Scientist: The target is the FMN hydrolase / 5-amino-6-(5-phospho-D-ribitylamino)uracil phosphatase from a Phycisphaerales bacterium.

Target sequence: MSTAAVIFDCDGVLVDSEPLANRILSELLGEHGVTMSPEECRDTFVGLNPRGVANRLRELRGIDLSGPLIAEGSKRFMEALERSGLEPFEGVGTAIEALLRRGVRLAAASNSPIDELRLKLRLSGLDRWFGSHAYSGDALGQSKPDPAVYLYTAARLGVEPHRCVVIEDTVTGVTAGVRAGMRVLGFTGTHQVAAYGLRLMDAGAARVFGAMAELEPLIG

Starting minibinder: DDDDDDLDLDDLTPEERARFKTVFRAYRKAKGKNPDNFDSDDFDEADRRFFRLIREAIREARQ

Here is the predicted structure of the unmutated complex.
Amino acid sequence: MSTAAVIFDCDGVLVDSEPLANRILSELLGEHGVTMSPEECRDTFVGLNPRGVANRLRELRGIDLSGPLIAEGSKRFMEALERSGLEPFEGVGTAIEALLRRGVRLAAASNSPIDELRLKLRLSGLDRWFGSHAYSGDALGQSKPDPAVYLYTAARLGVEPHRCVVIEDTVTGVTAGVRAGMRVLGFTGTHQVAAYGLRLMDAGAARVFGAMAELEPLIG
Amino acid sequence: DDDDDDLDLDDLTPEERARFKTVFRAYRKAKGKNPDNFDSDDFDEADRRFFRLIREAIREARQ
């Protein structure tokens, strides 16, 4: 069965946005008397949204910063993106070009708010490839691991789910793709640890890979 | 919701209806519901919203 579409998660797949997010978190915490380097933030809060970060901080330090983390964190992240820009992962552009030469349709599908998703794609230069095919589970009101964003994307592309391949870097996202009836490839470029790849496989990824140069041959 | 009577696929081609059904079945299954039950009396608000979203998505895919 030939693949008709590839649907990419954005953060941790197309763009490496976590370093910036952790730097912003480190700065915000420092302003409120909590000294944590960006590396400590990454290691302590990996995979958590702002509410989860606040809960974890409360557990570890007895401090409640949920207000600042929720209200201020997103604003700073968006402002920092505008100032610093954002780069795609190495090999993403080449992989996209190879898929397009095969006639594969492309989309991005994310849990981010739609304006944040579009900003990241614009700043990384990837929006020229995806055009209007950038979809937000947040905007649909049904975030991953709900399959809605992937199913909606397939419908918008005019492709049946079983002819779609999803590229994901999280258990939550892999679960969403599997529930959508799609083949999922796990990208480990963000976390090149064998145990992490096994977690993606346990969630239902058909394969895992660590470099975007490997992607096009894996599509089938 | 005064749009409940608008849950139909009359303007879709047979191929589009097949794609709609594949997508909507997957959605219903993921929600723990009978994927083959298309009786709209058994749809909750999320089902109705997703029905309309997918129908519109398929129409827009014509472009």

Colleague: All structures and changes in binding here are computed, not measured.

Scientist: The first trial is A46K, in the binder's second helix, where Ala46 has no steady target contact. Would predicted binding be weaker or stronger?

Colleague: Stronger, by prediction, so this becomes the best design so far. Lys46 reaches the target's Gln142, although binder Phe50 loses target Leu151. The longer side chain may span a gap that alanine cannot.

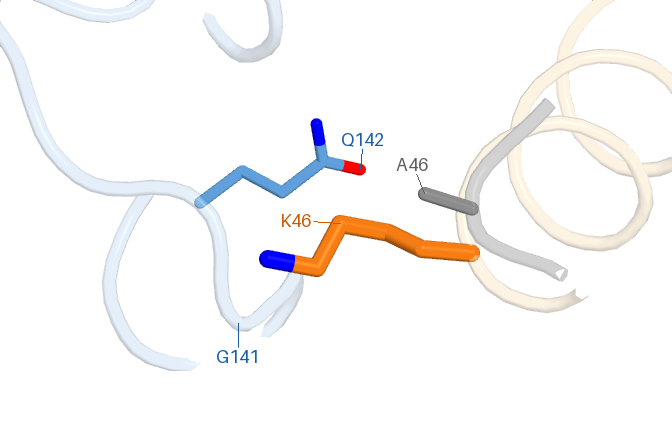
A46K near target Gly141 and Gln142, with the old side chain gray, the new one orange and target residues blue. In every panel, a dashed line is a polar contact in that particular model; the discussion ignores those that don't recur across predictions.

Scientist: In that design, Lys46 meets target Gln142, Leu53 rests against target Tyr152, and Glu60 forms a salt bridge with target Arg156. Does K46H+L53K+E60Y hurt predicted binding?

Colleague: No, it's predicted to be essentially neutral, and we keep A46K alone. His46 loses steady contact, Lys53 touches target Leu140 and Tyr152, and Tyr60 lies against Arg156 while hydrogen-bonding to target Ser132. Gains may offset losses.

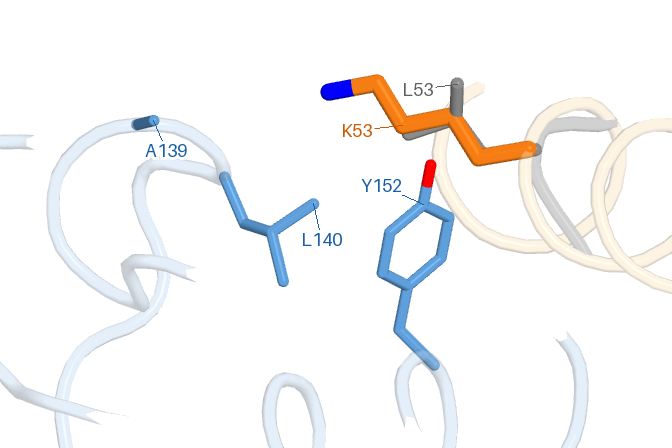
L53K with target Ala139, Leu140 and Tyr152.

Scientist: Binder Ala57, in the second helix, nestles against target Tyr152, Ala155 and Arg156. What is the impact of A57E?

Colleague: Predicted binding strength falls sharply, and no reliable bound arrangement emerges. Glutamate might seem a good partner for Arg156, but the space probably cannot hold a larger, charged side chain.

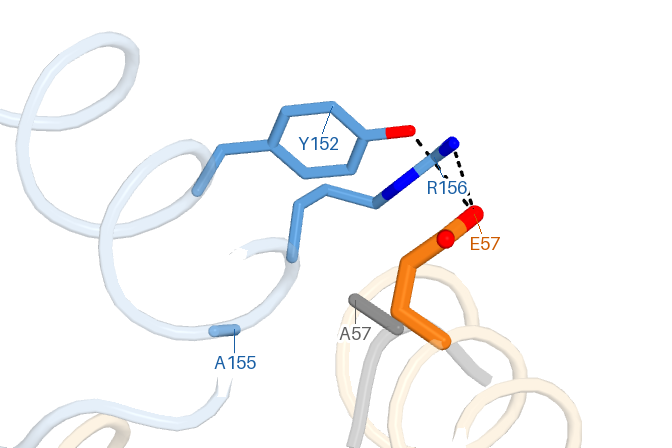
A57E with target Tyr152, Ala155 and Arg156.

Scientist: Tyr27, in the binder's first helix, hydrogen-bonds to target Gln142 and touches target Leu151. Y27R+K46E+A57I replaces it, along with Lys46 beside Gln142 and the snug Ala57. Is this variant predicted to bind more weakly or more strongly?

Colleague: Much more weakly, by prediction, again without a dependable placement. Crowding at 57 would fit the previous trial, but losing the aromatic ring or reversing the charge at 46 could also contribute.

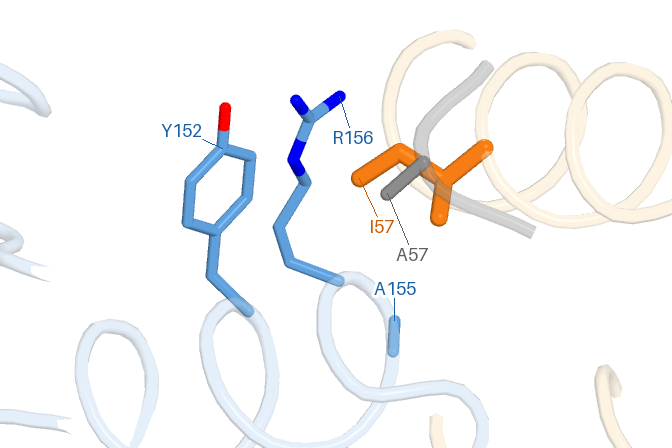
A57I with target Tyr152, Ala155 and Arg156.

Scientist: Phe50, in the binder's second helix, sits against target Ala148. Does F50Y cost anything?

Colleague: Binding is predicted to stay about level, so Phe50 stays. Tyr50 keeps that contact and hydrogen-bonds to the backbone of target Ala148 and Tyr152, while binder Tyr27 loses target Leu151. The retained ring probably does the same job, with no net benefit from the hydroxyl.

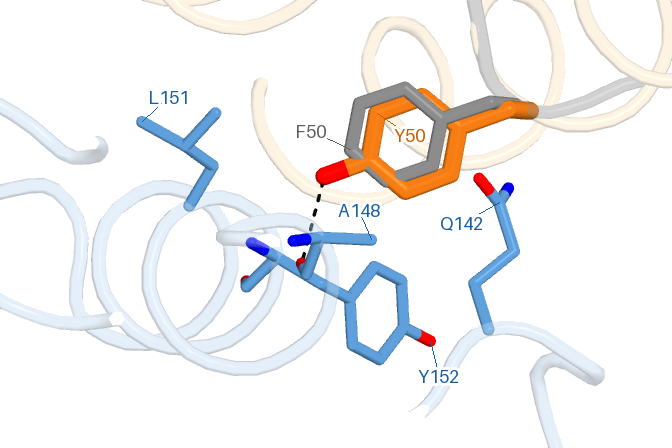
F50Y with target Gln142, Ala148, Leu151 and Tyr152.

Scientist: Binder Thr22 hydrogen-bonds to target Glu160 and touches target Pro161. How does T22K+Y27S+F50I affect predicted binding, given that it also removes the rings beside target Leu151 and Ala148?

Colleague: Predicted binding drops steeply. Lys22 forms a salt bridge with Glu160 and Ile50 touches target Gln142 and Ala148, but Ser27 only grazes Leu151. Losing both aromatics plausibly outweighs the charge pair, though no edit is isolated.

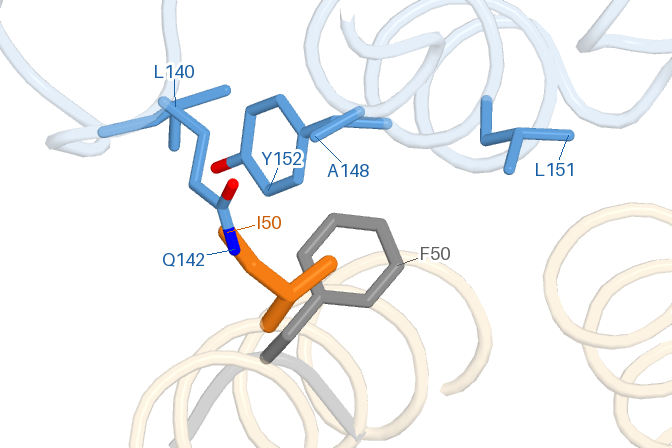
F50I with target Leu140, Gln142, Ala148, Leu151 and Tyr152.

Scientist: Would predicted binding be weaker or stronger with T22K+A26D+E60Q? The binder's Thr22, Ala26 and Glu60 meet the target's Glu160 and Pro161, Leu151, and Arg156, respectively.

Colleague: Far weaker, by prediction. Lys22 and Gln60 touch Glu160 and Arg156 without salt bridges, and Asp26 leaves Leu151, just brushing Pro161. A carboxylate beside that hydrophobic patch is a plausible culprit, though the other edits may share the blame.

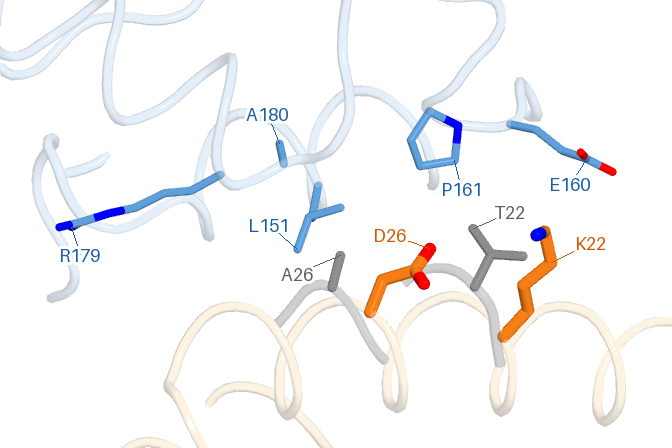
A26D and T22K with target Leu151, Glu160, Pro161, Arg179 and Ala180.

Scientist: Does F50L alone hurt, replacing the ring against target Ala148?

Colleague: Yes, predicted binding suffers badly. Leu50 still touches Ala148, but binder Arg19 loses target Gly158 and Glu160, and binder Thr22 loses target Pro161. Since tyrosine is tolerated, a broad, flat ring may be what seats both helices.

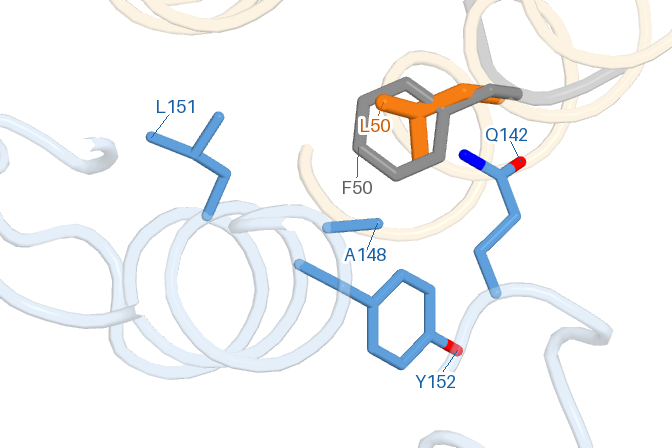
F50L with target Gln142, Ala148, Leu151 and Tyr152.

Scientist: Binder Ala30 touches target Pro147 and Arg179, binder Lys31 pairs with target Asp146, and binder Leu53 meets target Tyr152. What does A30E+K31R+L53R do?

Colleague: Predicted binding strength decreases greatly. Glu30 gains a salt bridge with Arg179 and Arg53 hydrogen-bonds to the backbone of target Leu140. However, Arg31 has no steady partner, binder Arg49 loses its bond to that backbone, and binder Lys46 leaves target Gln142. The new polar contacts seem to come at the expense of existing ones.

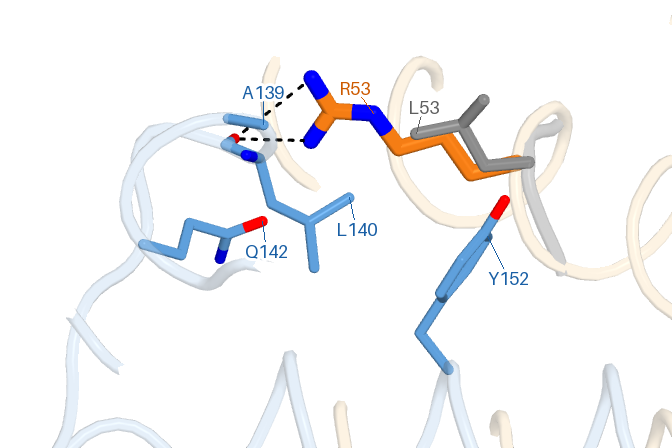
L53R with target Ala139, Leu140, Gln142 and Tyr152.

Scientist: Would F50L+L53M+E60D weaken or strengthen predicted binding? The old residues meet target Ala148, Tyr152 and Arg156, respectively.

Colleague: It is expected to weaken it greatly. Leu50 keeps Ala148 and Met53 adds target Leu140, but Asp60 scarcely reaches Arg156. F50L is damaging alone, so it could account for this.

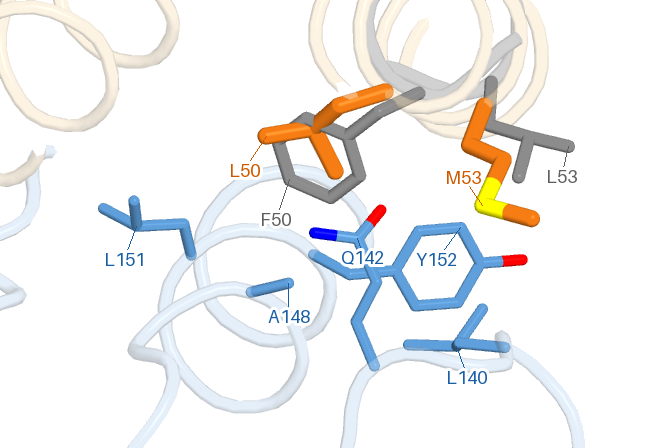
F50L and L53M with target Leu140, Gln142, Ala148, Leu151 and Tyr152.

Scientist: Binder Val23 touches target Leu151 and Pro161, Phe50 covers target Ala148, and Ile58 grazes target Ala155. Does V23L+F50M+I58F hurt?

Colleague: Yes, severely, in the prediction. Leu23 trades Leu151 for Ala155, Met50 touches Ala148 and Leu151, and Phe58 settles against Ala155. Binder Arg19, Thr22 and Lys31 all lose contacts. The missing ring at 50 is again a suspect, though unproven here.

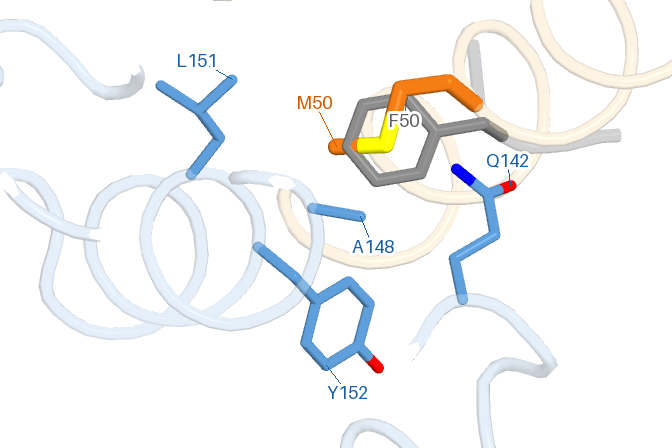
F50M with target Gln142, Ala148, Leu151 and Tyr152.

Scientist: What is the impact of E60D alone, shortening the side chain paired with target Arg156?

Colleague: Predicted binding is about unchanged, and Glu60 stays. Asp60 keeps the salt bridge, so this position appears forgiving about length.

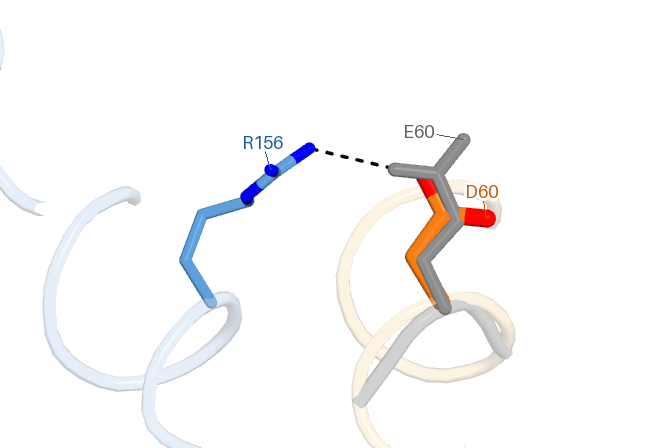
E60D with target Arg156.

Scientist: V23W replaces the first-helix valine against target Leu151 and Pro161. Is this variant expected to bind more weakly or more strongly?

Colleague: More weakly, the prediction says. Trp23 spreads across target Leu151, Ala154, Ala155 and Val159 through Pro161, hydrogen-bonding to the Leu151 backbone. Yet its binder neighbours Arg19, Thr22 and Ala26 lose contacts, suggesting that its bulk props them away.

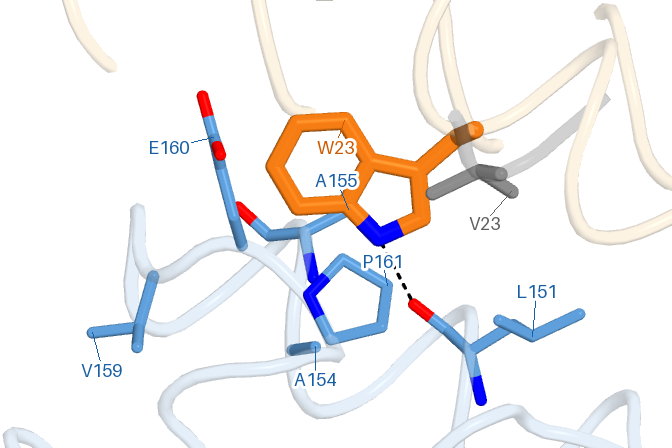
V23W with target Leu151, Ala154, Ala155, Val159, Glu160 and Pro161.

Scientist: Does V23I+I54V+A57G hurt? Besides that valine, it changes binder Ile54 and Ala57, which both touch target Tyr152 and Ala155, with Ala57 also meeting target Arg156.

Colleague: No, it's predicted to help, and this becomes the best design so far. Ile23 keeps target Leu151 and Pro161 and adds Ala154 and Ala155. Val54 and Gly57 make only faint contact, while binder Phe50 gains Leu151 and Ile58 gains Ala155. Modest growth on one helix and trimming on the other may improve the fit, but no single edit can be credited.

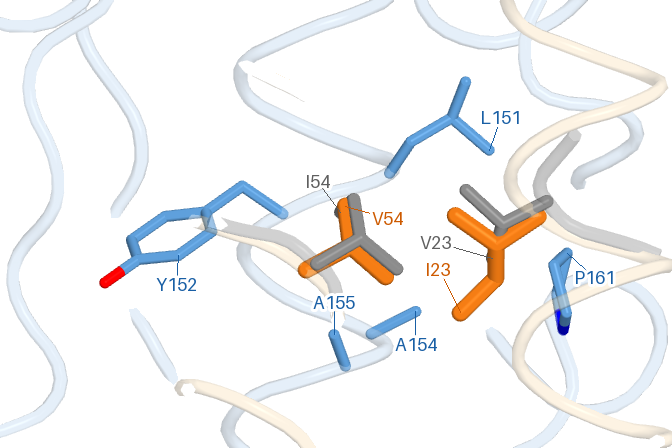
V23I and I54V with target Leu151, Tyr152, Ala154, Ala155 and Pro161.

Scientist: In this new design, Arg19 lies along target Gly158, Val159 and Glu160, Phe50 covers target Ala148 and Leu151, and Glu60 pairs with target Arg156. What does R19A+F50L+E60I do?

Colleague: Predicted binding strength plunges, leaving no trustworthy bound arrangement. F50L's earlier effect could explain it, perhaps compounded by removing charged contacts at the interface's edges.

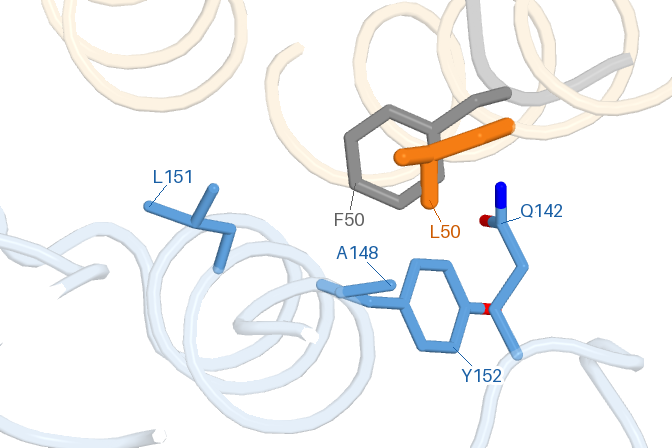
F50L with target Gln142, Ala148, Leu151 and Tyr152.

Scientist: Which design is best overall?

Colleague: The one carrying V23I+A46K+I54V+A57G, predicted to bind better than the start, with a confidently modelled interface.

Final sequence: DDDDDDLDLDDLTPEERARFKTIFRAYRKAKGKNPDNFDSDDFDEKDRRFFRLVREGIREARQ

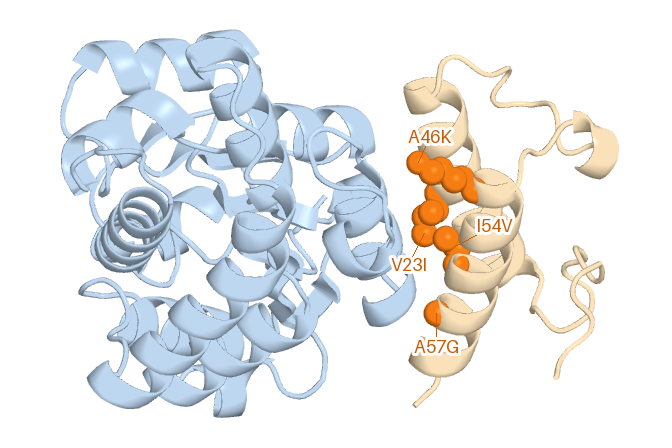
The whole final complex, with the target pale blue, the binder pale orange and side chains that differ from the start as orange spheres.

Scientist: What does this target want from a binder?

Colleague: The predictions favor a close, mostly hydrophobic fit around the target's Ala148, Leu151, Tyr152, Ala155 and Pro161. On the binder, that means an aromatic ring at 50, a medium branched residue at 23, and alanine or glycine at 57. The best design also keeps Ala26 and Ala30 small, and places Leu53 and Ile58 against the target's helix.

Around that core, binder Tyr27 hydrogen-bonds to target Gln142, Arg49 bonds to the target's Leu140 backbone, and Arg19 follows the target's Gly158 loop. Position 60 accepts either acid opposite target Arg156. Lysine at 46 is favored over alanine, although its Gln142 contact does not persist in the final model.

The clearest things to avoid are leucine at 50, glutamate at 57 and tryptophan at 23. Acids at 26 or 30 and replacements for Tyr27 are suspect, but appear only in combinations. An added salt bridge or a wider contact patch does not by itself improve predicted binding.